Designing a Minibinder for the Glycine Cleavage System H Protein

An acidic protein surface poses a problem of exchange. Its carboxylates and exposed backbone groups are well served by water, and a binder that covers them must replace the interactions it removes. The site considered here, on the glycine cleavage system H protein from Bdellovibrionales, mixes such groups with valines, a leucine and a tyrosine, so polar and nonpolar surfaces must be matched side by side.

Target sequence: MGFHVPEDLYYTKEHEWAQVDENIVTVGLTEFAQDQLGEVVYVDLPEEGQKVTQGQTFGVVESVKAVSDLFAPVSGTVIEVNSSLLDDPSSLNDDPNNDGWLVRIEMDSEKELANLLRAPEYKKLISEK

The starting binder has 76 residues and meets the site with its second and third helices.

Starting sequence: SEEAVARLAKDFIAYYEKKKNMTEEEFQEFLERSRAIFILLAASPELKEHQKELNRFVREKRNEYRRAQRAKAANQ

A model of the two together, with the target as the first chain:
């Protein structure tokens, strides 16, 4: 059984994806992560303007089975939060790579991208399970 | 019942809507109780609107709590 892992994204070991467009980074959960979680019932996201630090928690996702932390793929300032998740987190399960995005971060430095995984490395990570 | 769960969610919101300056212990209790209600709401598709309302409320209270904590840290 294979999960969709888009080639043009960056990934964390904690199963977040990051889409980079200039200095703006859109963050979400991978298809693998949403499958592990099961039905999401709540998501806790920061406010716009808040600072986040690469590798540290920025939010929480709660499913019927578990509570998991969300880890920032890059350091920066949150400039947008997905308001549709405030009302209905189901997009995290239904469309994790698109409608299920979490936050957008204006990153402090491109240098931190070197610490992230690309699709081949991420595929290897989830296959070793 | 679905009606009982919906009432529980409404009563929960009404009770915590008036709470200000929660201690860390009170806030953890709030989160724990909210999670129990989320699970009950998720069991019934007919309660989707109640789930959305609770989600928004809990998010607002979490943000309120975090802002209060940051204000305390800045004063120390």
């Amino acid at each position: 059984m294979g999960f969709h892992v888009p080639e043009d994204l960056y990934y964390t070991k904690e199963h977040e994806w990051a889409q980079v467009d200039e200095n703006i980074v859109t963050v979400g959960l991978t298809e693998f992560a949403q499958d592990q979680l099961g039905e999401v019932v709540y998501v806790d996201l920061p406010e716009e303007g808040q600072k986040v630090t690469q590798g540290q928690t920025f939010g929480v996702v709660e499913s019927v089975k578990a509570v998991s932390d969300l880890f920032a793929p890059v350091s920066g300032t949150v400039i947008e939060v997905n308001s549709s998740l405030l009302d209905d987190p189901s997009s995290l399960n239904d469309d994790p790579n698109n409608d299920g995005w979490l936050v957008r971060i204006e990153m402090d430095s491109e240098k931190e991208l070197a610490n992230l995984l690309r699709a081949p490395e991420y595929k290897k990570l989830i296959s070793e399970k | 019942s679905e009606e009982a769960v919906a009432r529980l969610a409404k009563d929960f919101i009404a009770y915590y809507e008036k709470k200000k300056n929660m201690t860390e212990e009170e806030f953890q209790e709030f989160l724990e109780r909210s999670r129990a209600i989320f699970i009950l709401l998720a069991a019934s598709p007919e309660l989707k609107e109640h789930q959305k309302e609770l989600n928004r409320f809990v998010r607002e209270k979490r943000n309120e709590y975090r802002r209060a904590q940051r204000a305390k840290a800045a004063n120390q």

Every structure and every statement about binding here comes from computation, not experiment. Each variant is made from the best design so far and compared with it, and mutations are always in the binder.

1. The first variant changes arginine 35 to tyrosine. Arg35, on helix 2, hydrogen bonds to the backbone of target Ser63 and rests against target Val67. The variant is predicted to bind worse, and Arg35 stays. No reliable bound arrangement emerges, but a rigid ring probably cannot reach the backbone as the flexible arginine does.

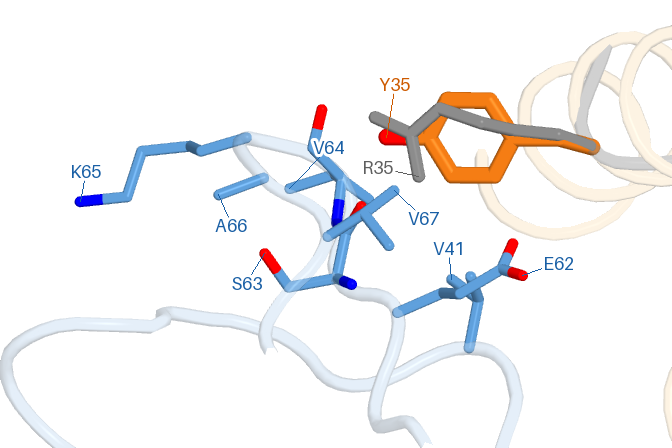
Arginine 35 (gray) to tyrosine (orange), overlaid on the earlier design's pose, with target residues including Ser63 and Val67 in blue. Here and below, any dashes link polar atoms that lie close in one sampled model; a bond that most other predictions lack is treated as absent in the text.

2. On helix 3, arginine 56 to lysine alters a residue that forms a salt bridge with target Asp87. Predicted binding is worse, and the mutation is dropped. The binder's placement is uncertain; since the charge is preserved, arginine's reach or its broad guanidinium group may be what matters.

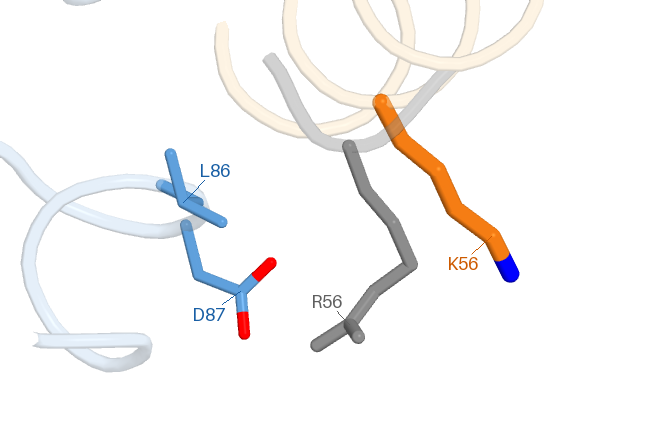
Arginine 56 to lysine, beside target Leu86 and Asp87.

3. This variant combines isoleucine 39 to tryptophan with arginine 66 to aspartate. Ile39, on helix 2, grazes target Val64, while Arg66, on helix 3, pairs with target Asp44 and hydrogen bonds to the backbone of target Leu45. The combination is predicted to bind worse and is discarded. No dependable complex results, and either crowding by the indole or repulsion between aspartates could be responsible.

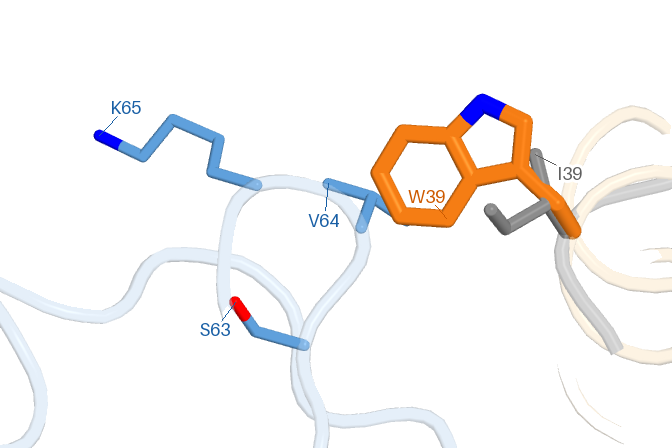
Isoleucine 39 to tryptophan, overlaid on the earlier design's pose near target Ser63, Val64 and Lys65.

4. Phenylalanine 38 to arginine replaces a ring on helix 2 that lies against target Val41 and Tyr42. The variant is predicted to bind far better and becomes the best design so far. Arg38 keeps those contacts and adds a salt bridge to target Glu62, suggesting that its hydrocarbon stem substitutes for the ring while its tip satisfies the acid. Elsewhere, binder Arg35 and Asn55 gain hydrogen bonds to the target backbone at Val64 and Val41, respectively, and binder Arg59 loses a backbone hydrogen bond to target Tyr42.

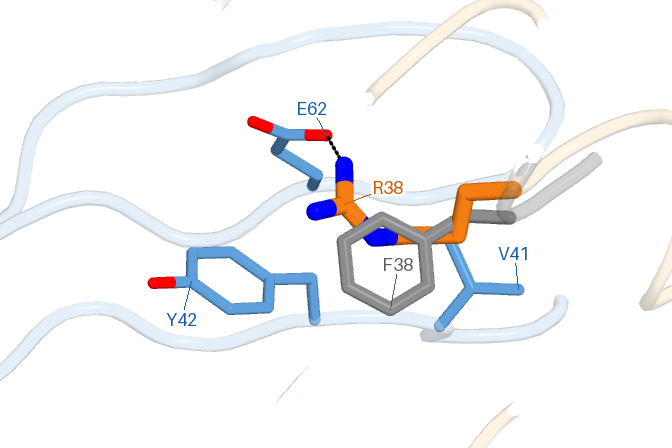
Phenylalanine 38 to arginine, with target Val41, Tyr42 and Glu62.

5. Alanine 42 to tryptophan is paired with arginine 66 to lysine. Ala42, on helix 2, scarcely reaches target Val41, and Arg66 forms a salt bridge with target Asp44. Together they give a design predicted to bind better, and both mutations are kept. Trp42 covers target Glu39, Val41 and Val64 and hydrogen bonds to that glutamate, while Lys66 preserves the salt bridge. The indole's added contact is a plausible cause, although neither mutation is tested alone.

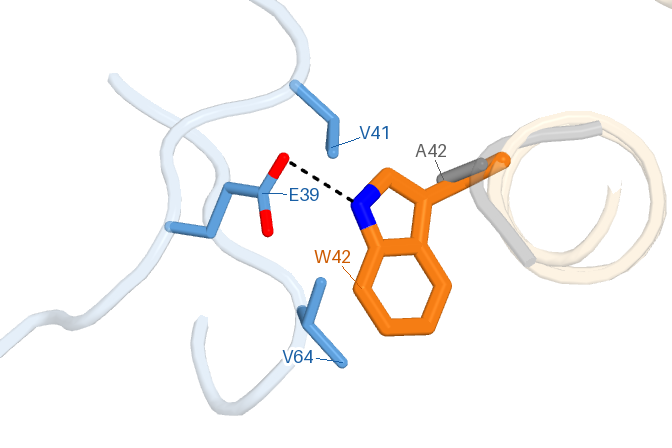
Alanine 42 to tryptophan, with target Glu39, Val41 and Val64.

6. The next mutations are arginine 35 to histidine and arginine 70 to valine. Arg35 now forms a salt bridge with target Glu62, besides bonding to the target backbone at Ser63 and Val64 and touching Val67; Arg70, on helix 3, only brushes target Glu47 and Gln50. Predicted binding is far worse, so both arginines remain. His35 touches and hydrogen bonds to Glu62 alone, and Val70 has no consistent partner. The lost backbone bonds are a likely cause, but the two effects cannot be separated.

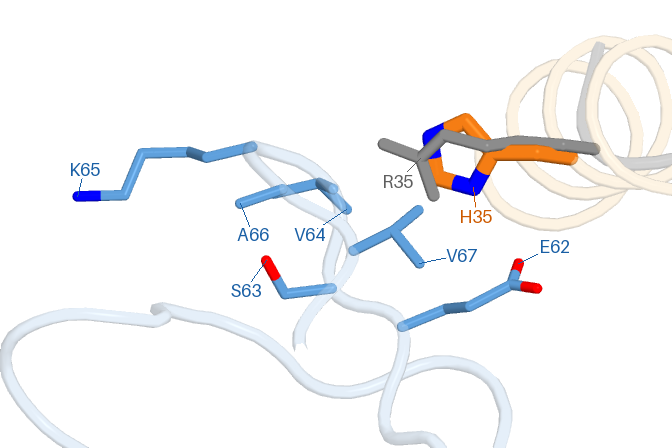
Arginine 35 to histidine, beside the target segment from Glu62 to Val67.

7. Two neighbors on helix 3 change together, asparagine 55 to leucine and arginine 56 to glutamine. Asn55 hydrogen bonds to the backbone of target Val41 and touches target Tyr42, and Arg56 pairs with target Asp87. This variant is predicted to bind far worse and is set aside. Its position on the target is unresolved, but leucine lacks the amide and glutamine the charge, and either loss could contribute.

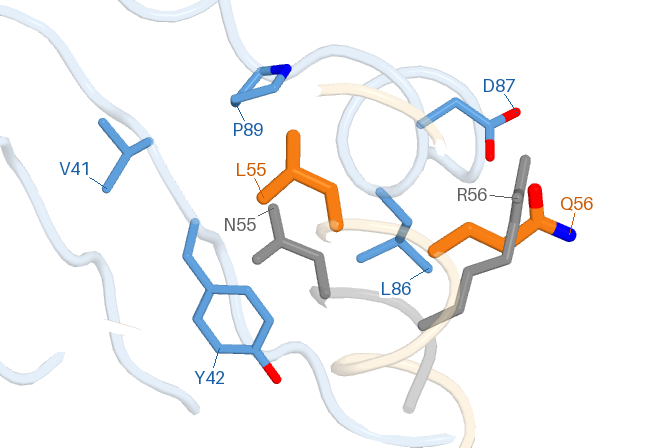
Asparagine 55 to leucine and arginine 56 to glutamine, near target Val41, Tyr42, Leu86 and Asp87.

8. Arginine 38 to phenylalanine restores the starting residue where Arg38 contacts target Val41, Tyr42 and Glu62. The reversion is predicted to bind far worse and is not kept. It yields no trustworthy structure, but the result agrees with variant 4 in pointing to the salt bridge with Glu62.

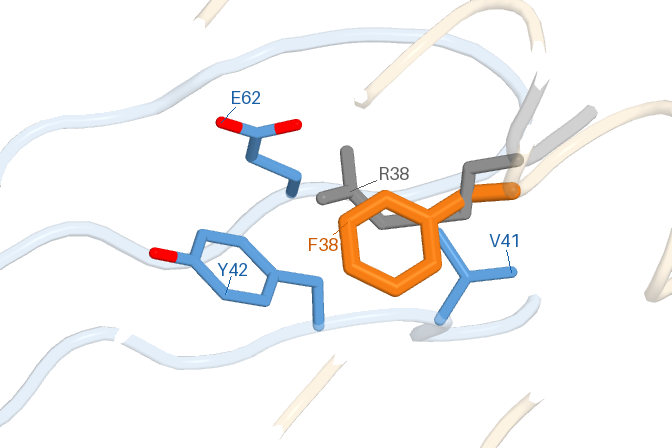
Arginine 38 to phenylalanine, with target Val41, Tyr42 and Glu62.

9. Isoleucine 39 to threonine changes a side chain in only light contact with target Ser63 and Val64. The prediction is for far worse binding, and Ile39 stays. Thr39 makes no lasting target contact, and binder Arg35, one helical turn away, settles against target Glu62 and loses its bonds to the backbone of Ser63 and Val64. Isoleucine may therefore work indirectly, positioning the arginine or shielding its hydrogen bonds from water.

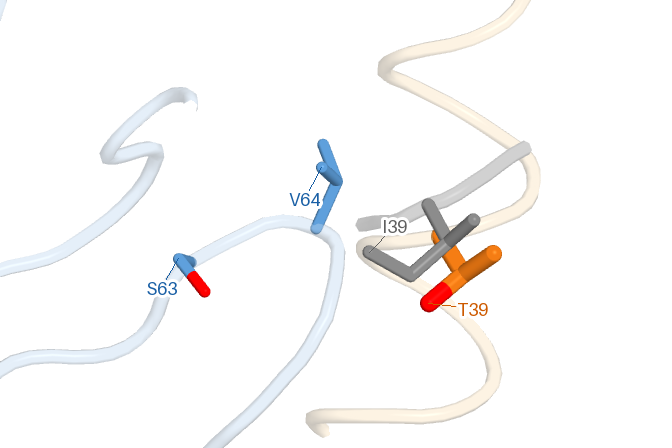
Isoleucine 39 to threonine, beside target Ser63 and Val64.

10. On helix 3, arginine 59 to glutamine replaces a residue that touches target Leu86 and hydrogen bonds to its backbone. The variant is predicted to bind better, and Gln59 is carried forward. It still touches Leu86 but now hydrogen bonds to target Tyr42 and Asp44. The shorter amide, which can both donate and accept hydrogen bonds, seems to fit these groups better than a positive charge does.

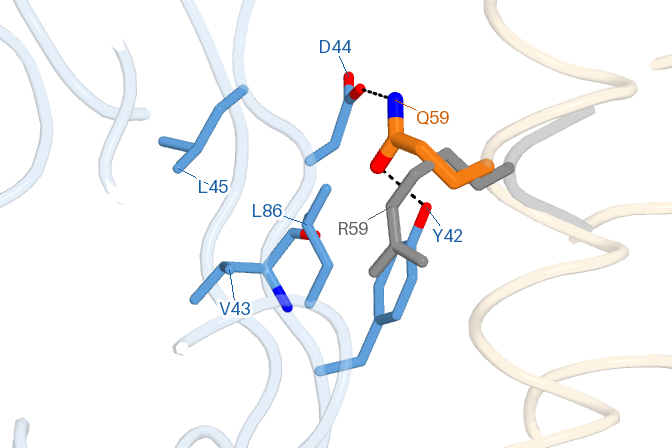
Arginine 59 to glutamine, with target Tyr42, Asp44 and Leu86.

11. Arginine 38 to tryptophan puts an indole where the arginine lies across target Val41 and Tyr42 and pairs with target Glu62. Binding is predicted to be far worse, and the mutation is rejected. The new contacts cannot be assigned with confidence, but tryptophan cannot form the salt bridge and may also be too bulky.

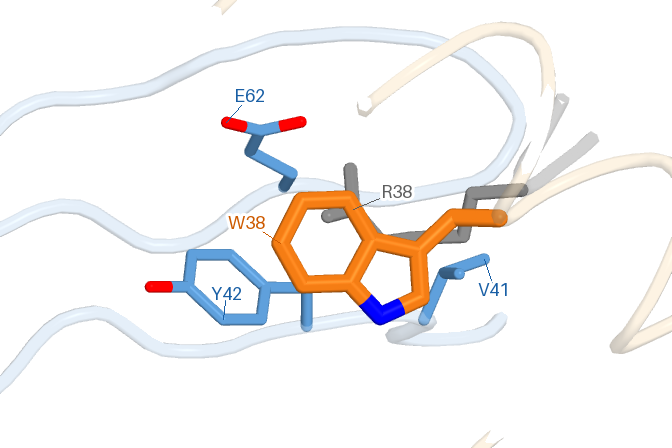
Arginine 38 to tryptophan, with target Val41, Tyr42 and Glu62.

12. Arginine 35 to isoleucine comes with lysine 52 to asparagine. Arg35 engages target Glu62, Ser63, Val64 and Val67, while Lys52, on helix 3, leans on target Asp87. The pair is predicted to bind far worse, and neither mutation is retained. No convincing complex is found. Isoleucine's inability to make arginine's polar contacts is a reasonable explanation, although Asn52 may share the blame.

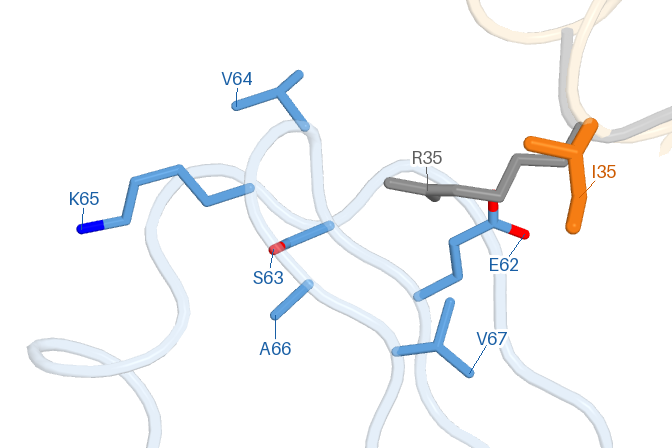
Arginine 35 to isoleucine, beside target residues Glu62 through Val67.

13. With arginine 38 to leucine, a branched hydrocarbon replaces the side chain that meets target Val41, Tyr42 and Glu62. The variant is predicted to bind far worse, so Arg38 stays. Leu38 still lies against Val41 and Tyr42 but has no salt bridge, which suggests that nonpolar contact alone is insufficient. Some new contacts form elsewhere, but binder Arg35, Asn55 and Gln59 lose their hydrogen bonds to target Val64, Val41 and Asp44, respectively.

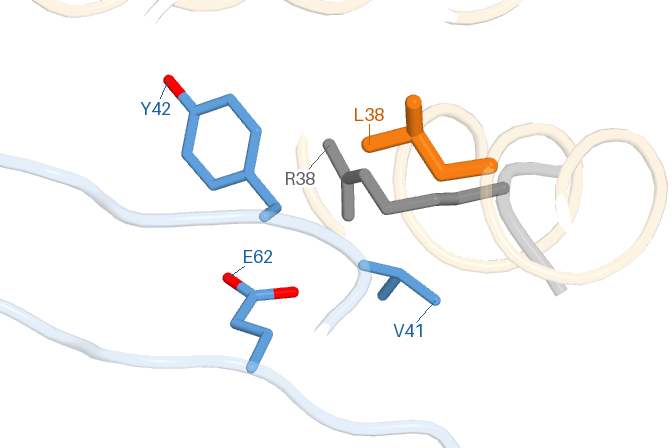
Arginine 38 to leucine, with target Val41, Tyr42 and Glu62.

14. Asparagine 55 to isoleucine changes the residue that bonds to the backbone of target Val41 and touches target Tyr42. Predicted binding is far worse, and Asn55 is retained. The bound geometry is uncertain, but unlike variant 7 this one isolates the position. A nonpolar side chain probably leaves the target backbone without a hydrogen bonding partner.

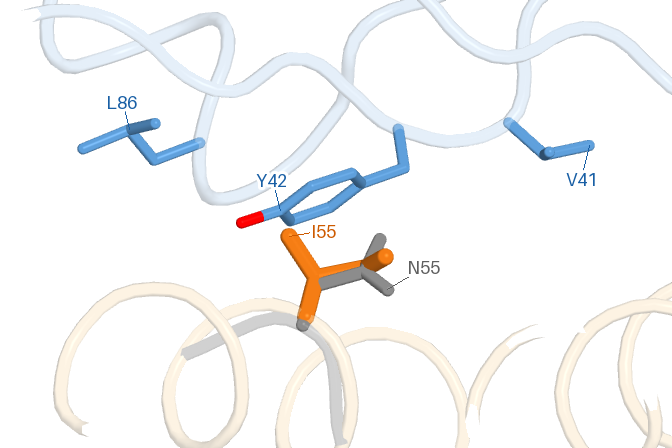
Asparagine 55 to isoleucine, overlaid on the earlier design's pose near target Val41, Tyr42 and Leu86.

15. This variant joins lysine 52 to glutamate with arginine 70 to valine. Lys52 rests against target Asp87, and in the best design so far Arg70 forms a salt bridge with target Glu47. The result is predicted to bind worse and is not carried forward. Glu52 hardly meets Asp87, and Val70 finds no stable contact. Both mutations make the binder less positive, which probably suits this acidic surface poorly.

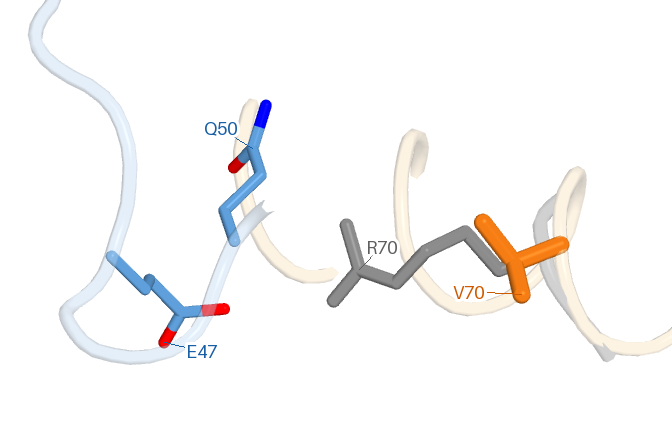
Arginine 70 to valine, with target Glu47 and Gln50.

16. Arginine 35 to asparagine shortens the side chain that spans target Glu62, Val67 and the backbone of Ser63 and Val64. The variant is predicted to bind far worse and is dropped. Asn35 manages only a hydrogen bond to Glu62, so polarity apparently cannot stand in for arginine's length and charge.

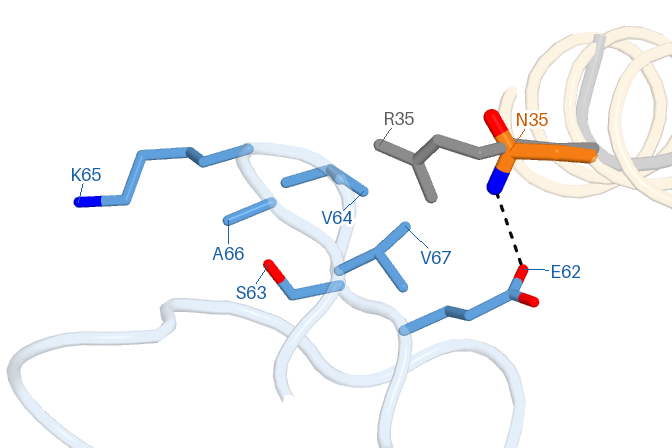
Arginine 35 to asparagine, beside target residues Glu62 through Val67.

17. Arginine 38 to methionine places a flexible, neutral chain where the arginine contacts target Val41, Tyr42 and Glu62. Far worse binding is predicted, and Arg38 remains. Met38 touches only Tyr42. Binder Arg35 also loses its salt bridge to Glu62, and binder Gln59 trades its hydrogen bonds to target Tyr42 and Asp44 for a backbone bond to that tyrosine. As with leucine, the changes spread, suggesting that Arg38 helps align the wider interface.

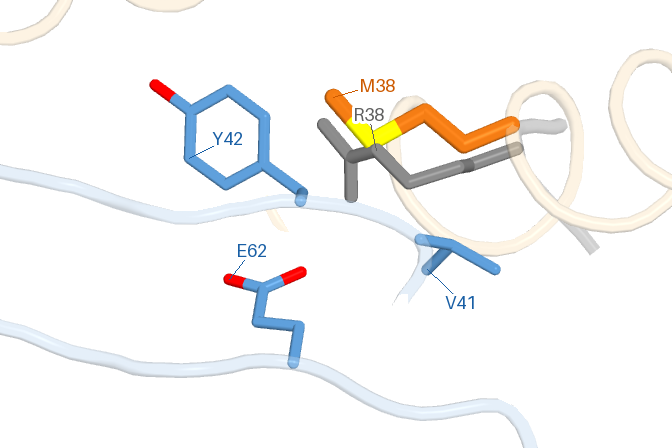
Arginine 38 to methionine, with target Val41, Tyr42 and Glu62.

18. Arginine 35 to aspartate reverses the charge of the residue that pairs with target Glu62 and bonds to the adjoining backbone. This variant is predicted to bind far worse and is discarded. It cannot be placed reliably on the target, but a short carboxylate would be expected to repel Glu62 and cannot donate hydrogen bonds to backbone carbonyls.

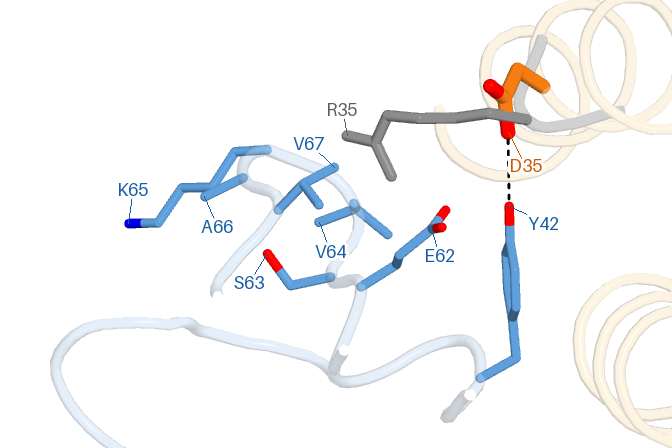
Arginine 35 to aspartate, with target Tyr42 and residues Glu62 through Val67.

19. On helix 3, valine 58 to threonine exchanges a methyl group for a hydroxyl in a residue lying against target Tyr42. The variant is predicted to bind better and is kept. Thr58 holds the same contact, and binder Arg56 now also touches target Leu86. A small adjustment of the helix is possible, but the contacts do not clearly explain the gain.

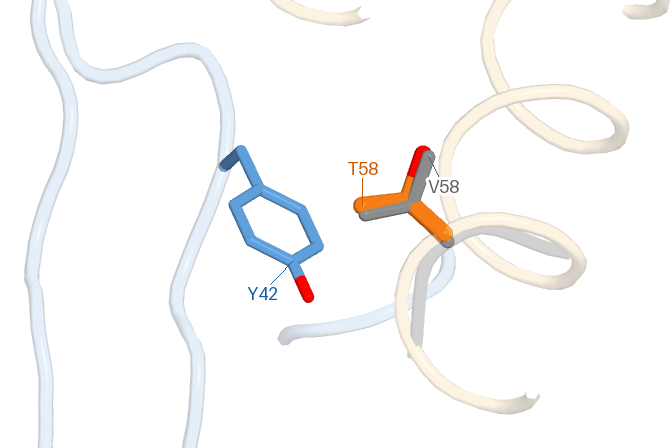
Valine 58 to threonine, beside target Tyr42.

Variant 19 is the best design overall, carrying Arg38, Trp42, Thr58, Gln59 and Lys66 in place of the starting residues. Its interface is modelled with confidence, and it is predicted to bind far better than the starting design.

Final sequence: SEEAVARLAKDFIAYYEKKKNMTEEEFQEFLERSRAIRILLWASPELKEHQKELNRFTQEKRNEYKRAQRAKAANQ

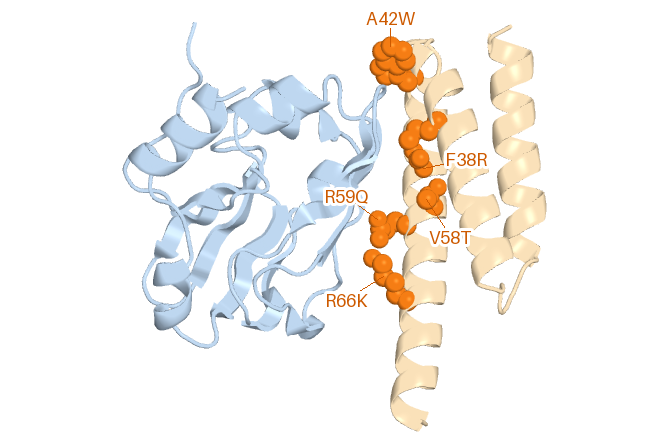
The final complex, with the target pale blue, the binder pale orange and the side chains that differ from the start as orange spheres.

On binder helix 2, the predictions favor arginine at both 35 and 38. Each pairs with target Glu62 while doing a second job: Arg35 bonds to the target backbone at Ser63 and Val64, and Arg38 covers target Val41 and Tyr42. Isoleucine is preferred to threonine at 39, perhaps as a support for Arg35. Trp42 extends the contact over target Glu39, Val41 and Val64, although its predicted benefit is seen only together with Lys66.

On helix 3, the predictions favor neutral polar side chains around target Tyr42: asparagine at 55, threonine at 58 and glutamine at 59. Basic residues flank them, with Lys52 and Arg56 at target Asp87, Arg62 and Lys66 at target Asp44, and Arg67 and Arg70 at target Glu47, though Arg62 and Arg67 are never varied.

The predictions argue against aromatic or aliphatic replacements at binder position 38, shorter or aromatic ones at 35, a nonpolar residue at 55, lysine at 56 and, less certainly, acids at 52 or 66. Positive charge is favored where it can reach a target carboxylate, together with side chains of the length and shape to satisfy nearby hydrogen bonding groups.